Researcher: What chemical problem does this site pose? The target is DUF7768 domain-containing protein, and the binder is a 65-residue minibinder.

Modeller: The site mixes greasy and aromatic side chains with acids, bases and polar groups. A binder has to cover the greasy part with nonpolar side chains while giving the charged and polar groups suitable partners. One caution covers everything here: the structures and the binding outcomes are all computed, and none has been measured.
Target sequence: MKKVYICSPYRPTGQNPEAERKRNVEKAQTACRLAIDAGYLPLAPHLYFTQMLNDDELFERFLGMAYGSLWLDEADEMWVIGTELSDGMKQELEYARKKNIPVTMKKV
Starting binder: QILLSKNFTFDASQKLLKKILKLQAKILSDSGGKLTAKARKKIRKEGSKEVKKEAKKADKKAAKQ

Here is the predicted structure of the unmutated complex.
Amino acid sequence: MKKVYICSPYRPTGQNPEAERKRNVEKAQTACRLAIDAGYLPLAPHLYFTQMLNDDELFERFLGMAYGSLWLDEADEMWVIGTELSDGMKQELEYARKKNIPVTMKKV
Amino acid sequence: QILLSKNFTFDASQKLLKKILKLQAKILSDSGGKLTAKARKKIRKEGSKEVKKEAKKADKKAAKQ
């Protein structure tokens, strides 16, 4: 079974942070369902680790990023969701290119 | 401030994680292999210290450019 890393925003940047975070989570979940329907195993660290780690605390944000990068090492592909790339998404994309992981842009 | 936005590269994050895991293993060993409340608190403190140190290095490198 092929594994696909879901690269999408999580952290709010605008003035309505709770609504933006909820929308970002919903968009990532929709991308995961799309991956399941396509026969992939979706890997979404930002949906998983943020349930146990406080993304607003420096060490815990670091742990989430570091463990997320290890999940990216296991991926066969990356799907980039949307067209506006957060700083975190830019790092994930740069890492995927360096590791020769195929990248596909997806709308959800 | 220490919480100023820093983007660790994934390579740097994985390297730092290896260092932190070594520190955790030592703390666990000193605690007799038991993940006590005291051991967990020390793991967090030492891990946070290492992350702050690496964040400062990233700030210094960015300011140099």

Modeller: In the starting model, binder helix 1 lies along the target's F59, F62, A66, S69 and Y95, and helix 2 adds contacts around L58, F59 and E60.

Researcher: Binder F10, on helix 1, sits against the target's S69, L72, E92 and Y95. Would the F10Y variant be a stronger or a weaker candidate for binding the target?

Modeller: Neither; it is predicted to be equivalent, so the starting design remains the best design so far. Y10 keeps all four contacts and adds an H-bond to the target's E92. Perhaps the cost of burying a polar hydroxyl offsets that gain.

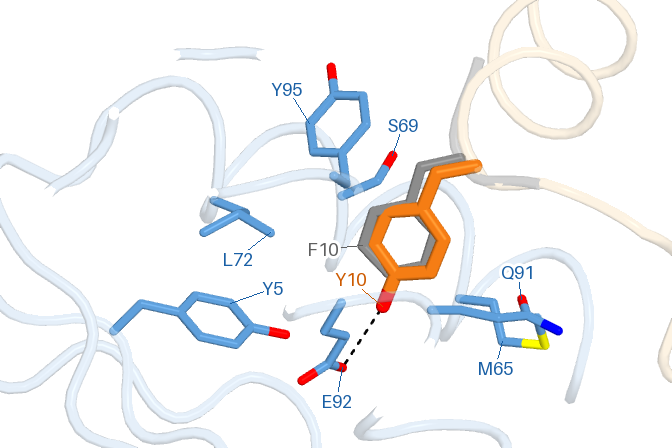
The F10Y swap, with the old side chain gray, the new one orange and target residues, including S69, E92 and Y95, blue. Dashes in these pictures mark polar contacts in a single prediction; a bond that most other predictions lack is treated as absent in the text.

Researcher: Next is F8Q, in the loop before helix 1. True or false: F8Q would boost the binder's affinity for the target.

Modeller: False; predicted affinity stays level, and the swap isn't carried forward. F8 only grazes the target's M65 and Q91 in this model, and Q8 still grazes Q91. With so little contact to begin with, there is probably little to lose.

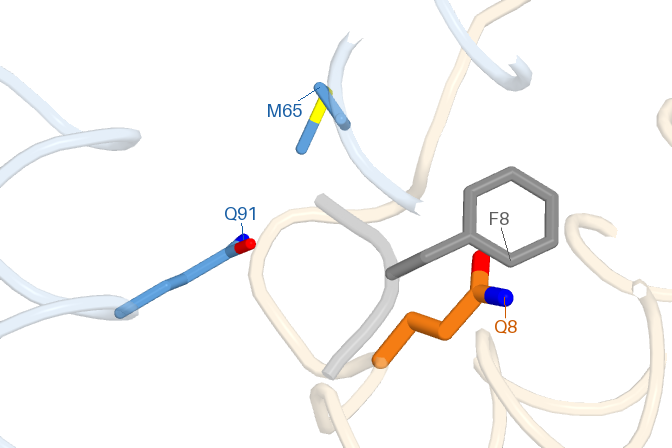
The F8Q swap beside the target's M65 and Q91.

Researcher: Now a pair, I20M on helix 1 and V51Y on helix 2. Both residues lie against the target's F59 and F62, and V51 also meets L58. What's the verdict on I20M with V51Y?

Modeller: Unfavourable, with weaker predicted binding; the starting design stays. M20 keeps only a faint touch on F59, while Y51 holds L58 and F62 but loses F59. Binder L4 gains the target's R61. The likely reason is lost nonpolar contact with the two phenylalanines, though the pair doesn't show which swap matters more.

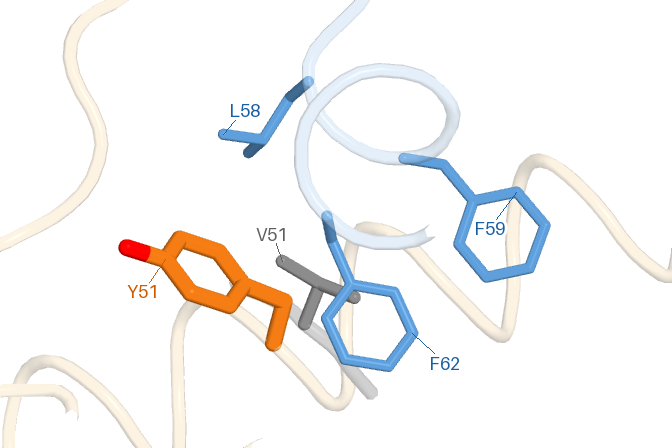
The V51Y swap near the target's L58, F59 and F62.

Researcher: Another helix 1 pair: Q14M and L17Y. Q14 H-bonds to the target's S69, D73 and Y95 and lies on L70; L17 covers A66. How is the thermodynamic favourability of binding affected by the two together?

Modeller: It goes down, by prediction, and neither swap is kept. The model can't place either new side chain with confidence, so the contacts don't explain the result. One certain difference is that methionine's side chain lacks the amide that glutamine uses for H-bonds.

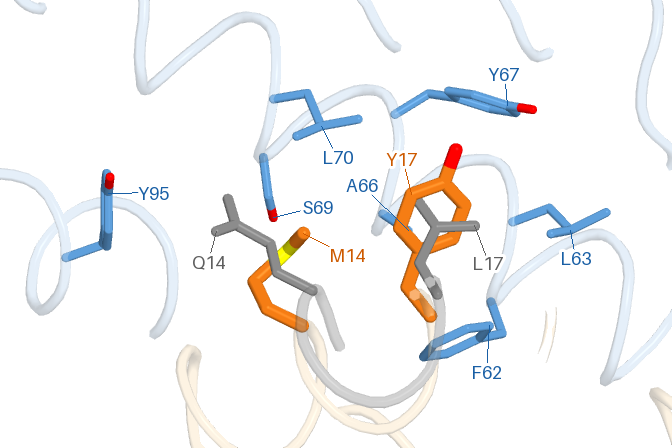
The Q14M and L17Y swaps, near target residues including A66, S69, L70 and Y95.

Researcher: What about Q14H, combined with F8S in the loop? Is the interaction with the target likely to be reinforced?

Modeller: No, it is likely undermined, according to the prediction, so the starting design stands. H14 keeps the H-bond to the target's S69 and still meets L70 and Y95, but the H-bonds to D73 and Y95 go. S8 has no steady contact. Binder R44 also loses F59 and its salt bridge with E60, while F10 gains Q91. Fewer polar and charged pairings may explain the drop, but the swaps can't be separated.

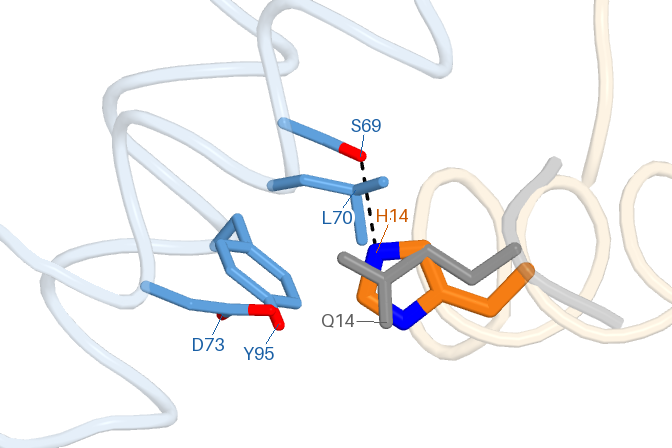
The Q14H swap near the target's S69, L70, D73 and Y95.

Researcher: L21, further along helix 1, only brushes the target's Y67. Would you expect L21F to help this binder engage the target?

Modeller: Yes, it is predicted to help, and L21F becomes the best design so far. F21 now rests firmly against Y67, plausibly because a larger aromatic side chain offers that ring more surface. Nearby, binder F10 gains Q91 and loses L72, while S13 gains F62.

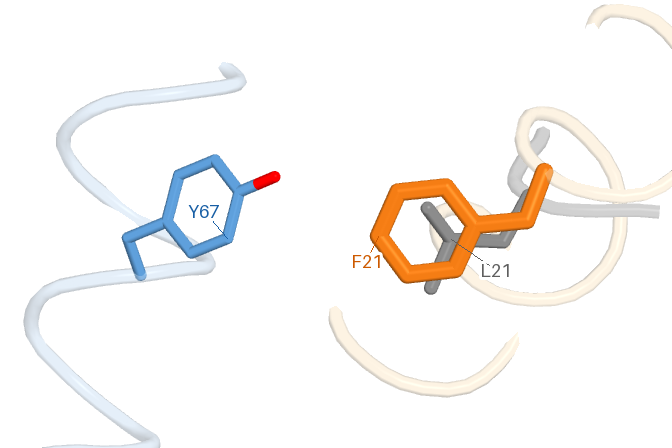
The L21F swap beside the target's Y67.

Researcher: With F21 in place, consider D11E. D11 forms a salt bridge with the target's K98. Would the D11E variant be a stronger or a weaker candidate?

Modeller: Neither; the two look equivalent in the predictions, and D11 stays. E11 keeps the salt bridge and adds contact with the target's Y95, and binder L3 gains L58. Both side chains carry the same negative charge, which probably matters most here.

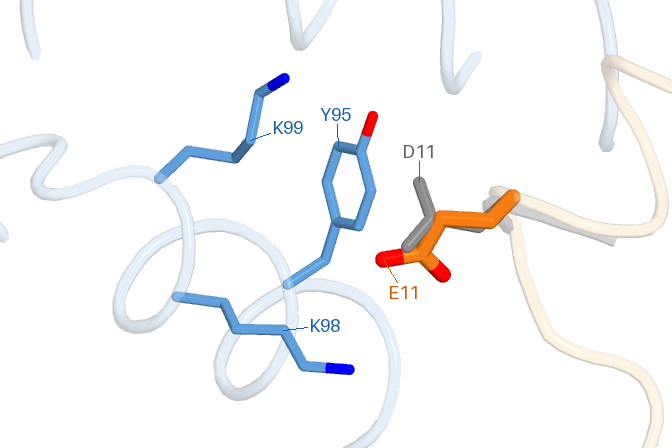
The D11E swap near the target's Y95, K98 and K99.

Researcher: Back to the loop. In the current model F8 lies against the target's F62, and its backbone H-bonds to Q91. True or false: F8N would boost affinity.

Modeller: False; predicted affinity goes down, and F8 is retained. N8 has no steady contact, and the backbone H-bond disappears. Binder L4 also loses L58 and F62, and F10 loses M65. A small polar side chain is probably a poor substitute for phenylalanine beside F62. The earlier F8Q swap cost nothing, but there F8 was hardly engaged.

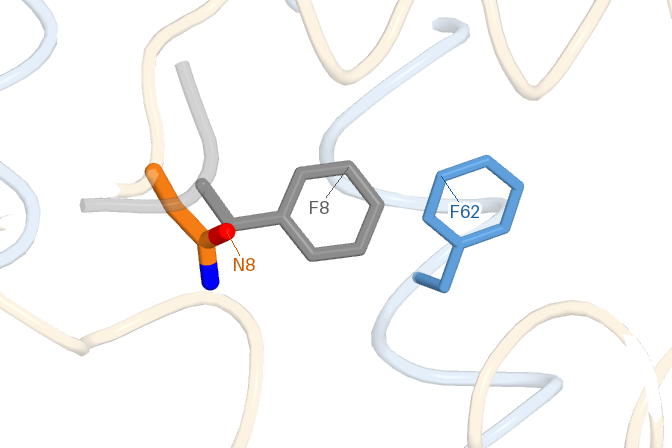
The F8N swap near the target's F62.

Researcher: F10Y again, this time with T9D. T9 touches the target's Q91 only lightly; F10 meets M65, S69, Q91, E92 and Y95. What's the verdict?

Modeller: Unfavourable, with weaker binding predicted; the L21F design remains the best so far. D9 has no steady contact, and Y10 keeps everything except Q91. F8's backbone H-bond to Q91 and S13's contact with F62 are lost too. F10Y alone was neutral in the starting design, which makes T9D a suspect, but no variant isolates it.

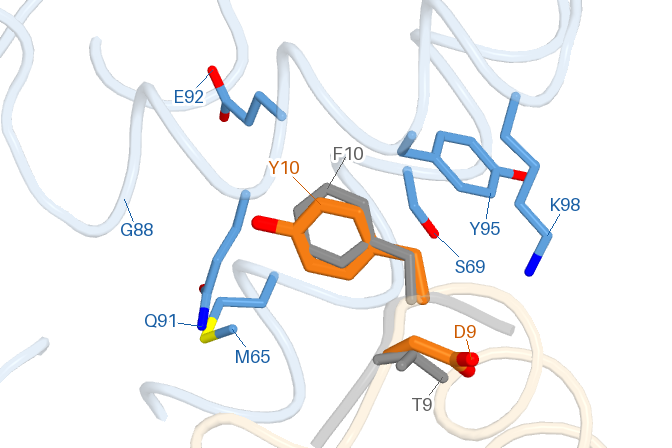
The T9D and F10Y swaps, near target residues including Q91, E92 and Y95.

Researcher: I2 sits near the start of the chain, without steady target contact. How is the favourability of binding affected by I2V?

Modeller: It is unaffected, as far as the model can tell, and I2 stays. V2 just grazes the target's L58. The two side chains are both nonpolar and similar in size, so a small effect is unsurprising.

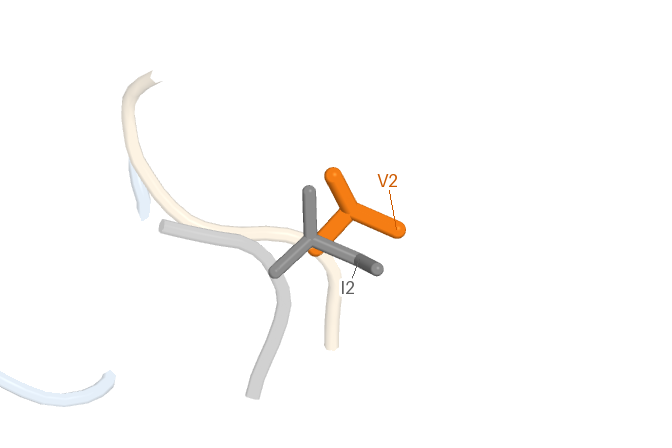
The I2V swap, with no target residue close enough to be drawn.

Researcher: Next, L3Y in the loop with L16W on helix 1. L3 grazes the target's R61, and L16 covers F62. Is the interaction likely to be reinforced?

Modeller: No, likely undermined, by prediction, and both leucines stay. W16 actually touches more of the target: F59, F62, L63 and A66. But Y3 has no steady contact, L4 loses M65, F10 trades Q91 for L72, and S13 loses F62. Tryptophan's bulk may disturb its neighbours, though L3Y could share the blame.

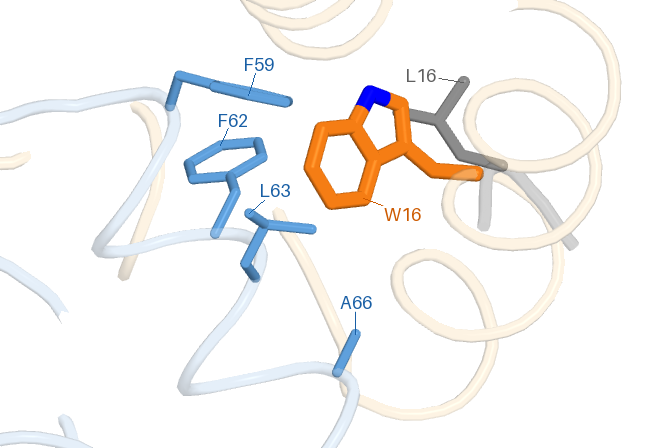
The L16W swap near the target's F59, F62, L63 and A66.

Researcher: Now S13A on helix 1 with S48T on helix 2. S13 meets the target's F62, and S48 grazes F59. Would you expect the pair to help?

Modeller: Yes, it is predicted to help, and both swaps join L21F in the best design so far. A13 now sits on A66 instead of F62, and T48 lightly touches L58 as well as F59. Removing a hydroxyl at 13 may suit the nonpolar surroundings, but the gain belongs to the pair.

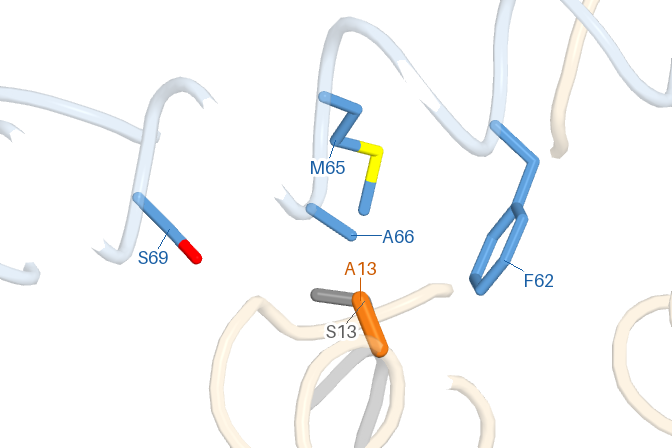
The S13A swap near target residues including F62, M65 and A66.

Researcher: Position 13 again, alone: A13N. Stronger or weaker?

Modeller: Much weaker, by prediction, so A13 stays. N13 reaches the target's F62 rather than A66. Elsewhere, F8 and F10 both lose M65 and V51 loses F59, while F10 gains L72. A larger, polar amide probably fits badly in this greasy stretch.

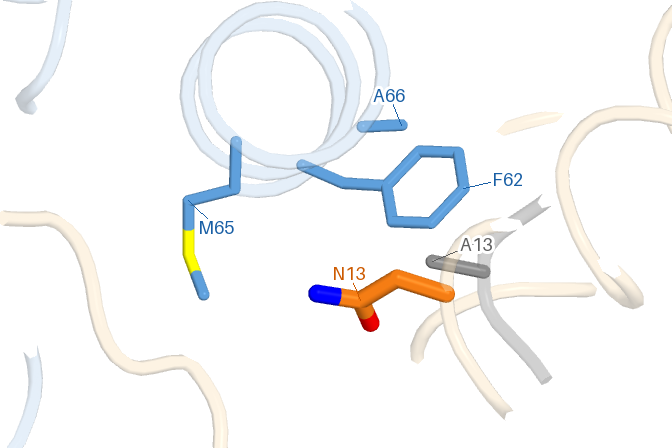
The A13N swap near the target's F62, M65 and A66.

Researcher: Consider I2Q with R44F. I2 now lies on the target's L58, and R44, on helix 2, forms a salt bridge with E60. True or false: the pair would boost affinity.

Modeller: False; affinity is predicted to stay level, and neither swap is carried forward. Q2 loses steady contact. F44 gives up the salt bridge but lies against F59 and E60, and L3 gains D56 and R61. New nonpolar contact may roughly repay the lost charge pairing.

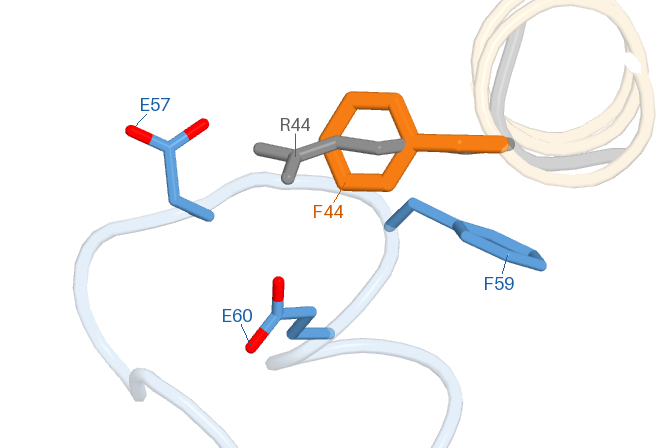
The R44F swap near the target's E57, F59 and E60.

Researcher: What's the verdict on L4Q with I20V? L4 covers the target's L58, R61 and F62; I20 covers F59 and F62.

Modeller: Neutral. Predicted binding is unchanged, and the best design so far stands. Q4 only grazes R61, but neighbouring L3 picks up L58, R61 and F62, which may compensate. V20 keeps both phenylalanines, although V51 loses F59.

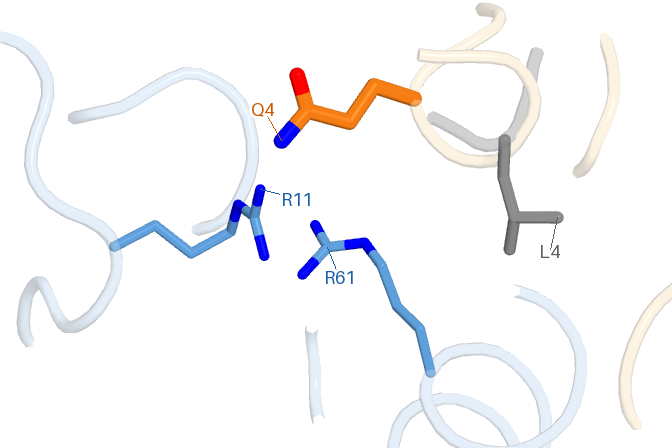
The L4Q swap near the target's R11 and R61, with the old binder laid onto the new pose.

Researcher: Then F10L with R44M. F10 touches the target's M65, S69, Q91, E92 and Y95; R44 pairs with E60. How is the favourability of binding affected?

Modeller: It goes up, by prediction, and both swaps are carried forward. L10 keeps all five contacts. M44 loses the salt bridge but gains F59 and still lies against E60. S5 adds a backbone H-bond to Q91, D11 reaches Y95, and Q14 gains contact with S69, while L17 loses Y67. Methionine's nonpolar reach over F59 may contribute, but the pair can't be split.

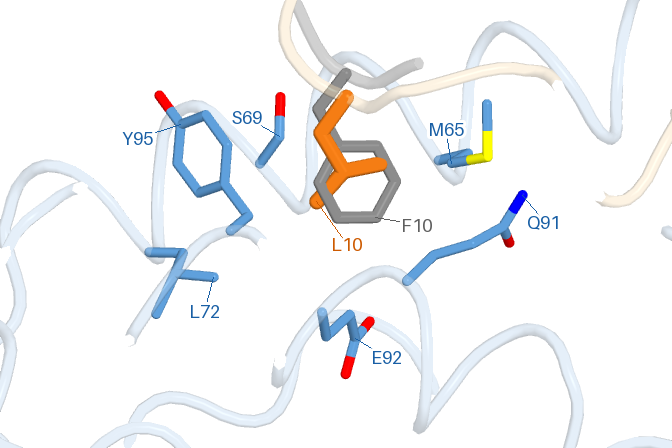
The F10L swap near target residues including M65, S69, Q91 and Y95.

Researcher: Which design stands as the overall best?

Modeller: The last one, carrying F10L, S13A, L21F, R44M and S48T. It is predicted to bind far better than the start, and its modelled interface is confident.
Final binder: QILLSKNFTLDAAQKLLKKIFKLQAKILSDSGGKLTAKARKKIMKEGTKEVKKEAKKADKKAAKQ

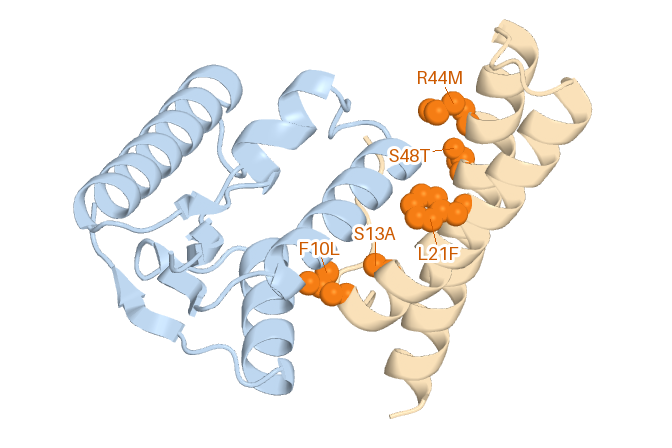
The whole final complex, target pale blue and binder pale orange, with the side chains that differ from the start as orange spheres.

Researcher: So what does this target want from a binder?

Modeller: The predictions favor a nonpolar face on helix 1. Leucine at 10, 16 and 17 and isoleucine or valine at 20 cover the stretch from the target's F59 to Y95. Position 13 wants something small and nonpolar: alanine works, and asparagine alone costs a great deal. Position 21 wants an aromatic partner for Y67, and L21F earned its gain alone.

Polar partners belong at specific points. Keep an acid at 11 for K98; aspartate and glutamate serve equally. Keep glutamine at 14 for S69, D73 and Y95, since both replacements came in weaker pairs, though neither was tested alone.

In the loop, phenylalanine at 8 becomes worth keeping once it engages F62, while position 2 looks tolerant. On helix 2, valine at 51 suits L58, F59 and F62, and position 44 can trade its salt bridge for nonpolar contact with F59.

Be wary of a polar group at 13, a small polar one at 8, and, less certainly, tryptophan at 16 or aspartate at 9, which were seen only in pairs.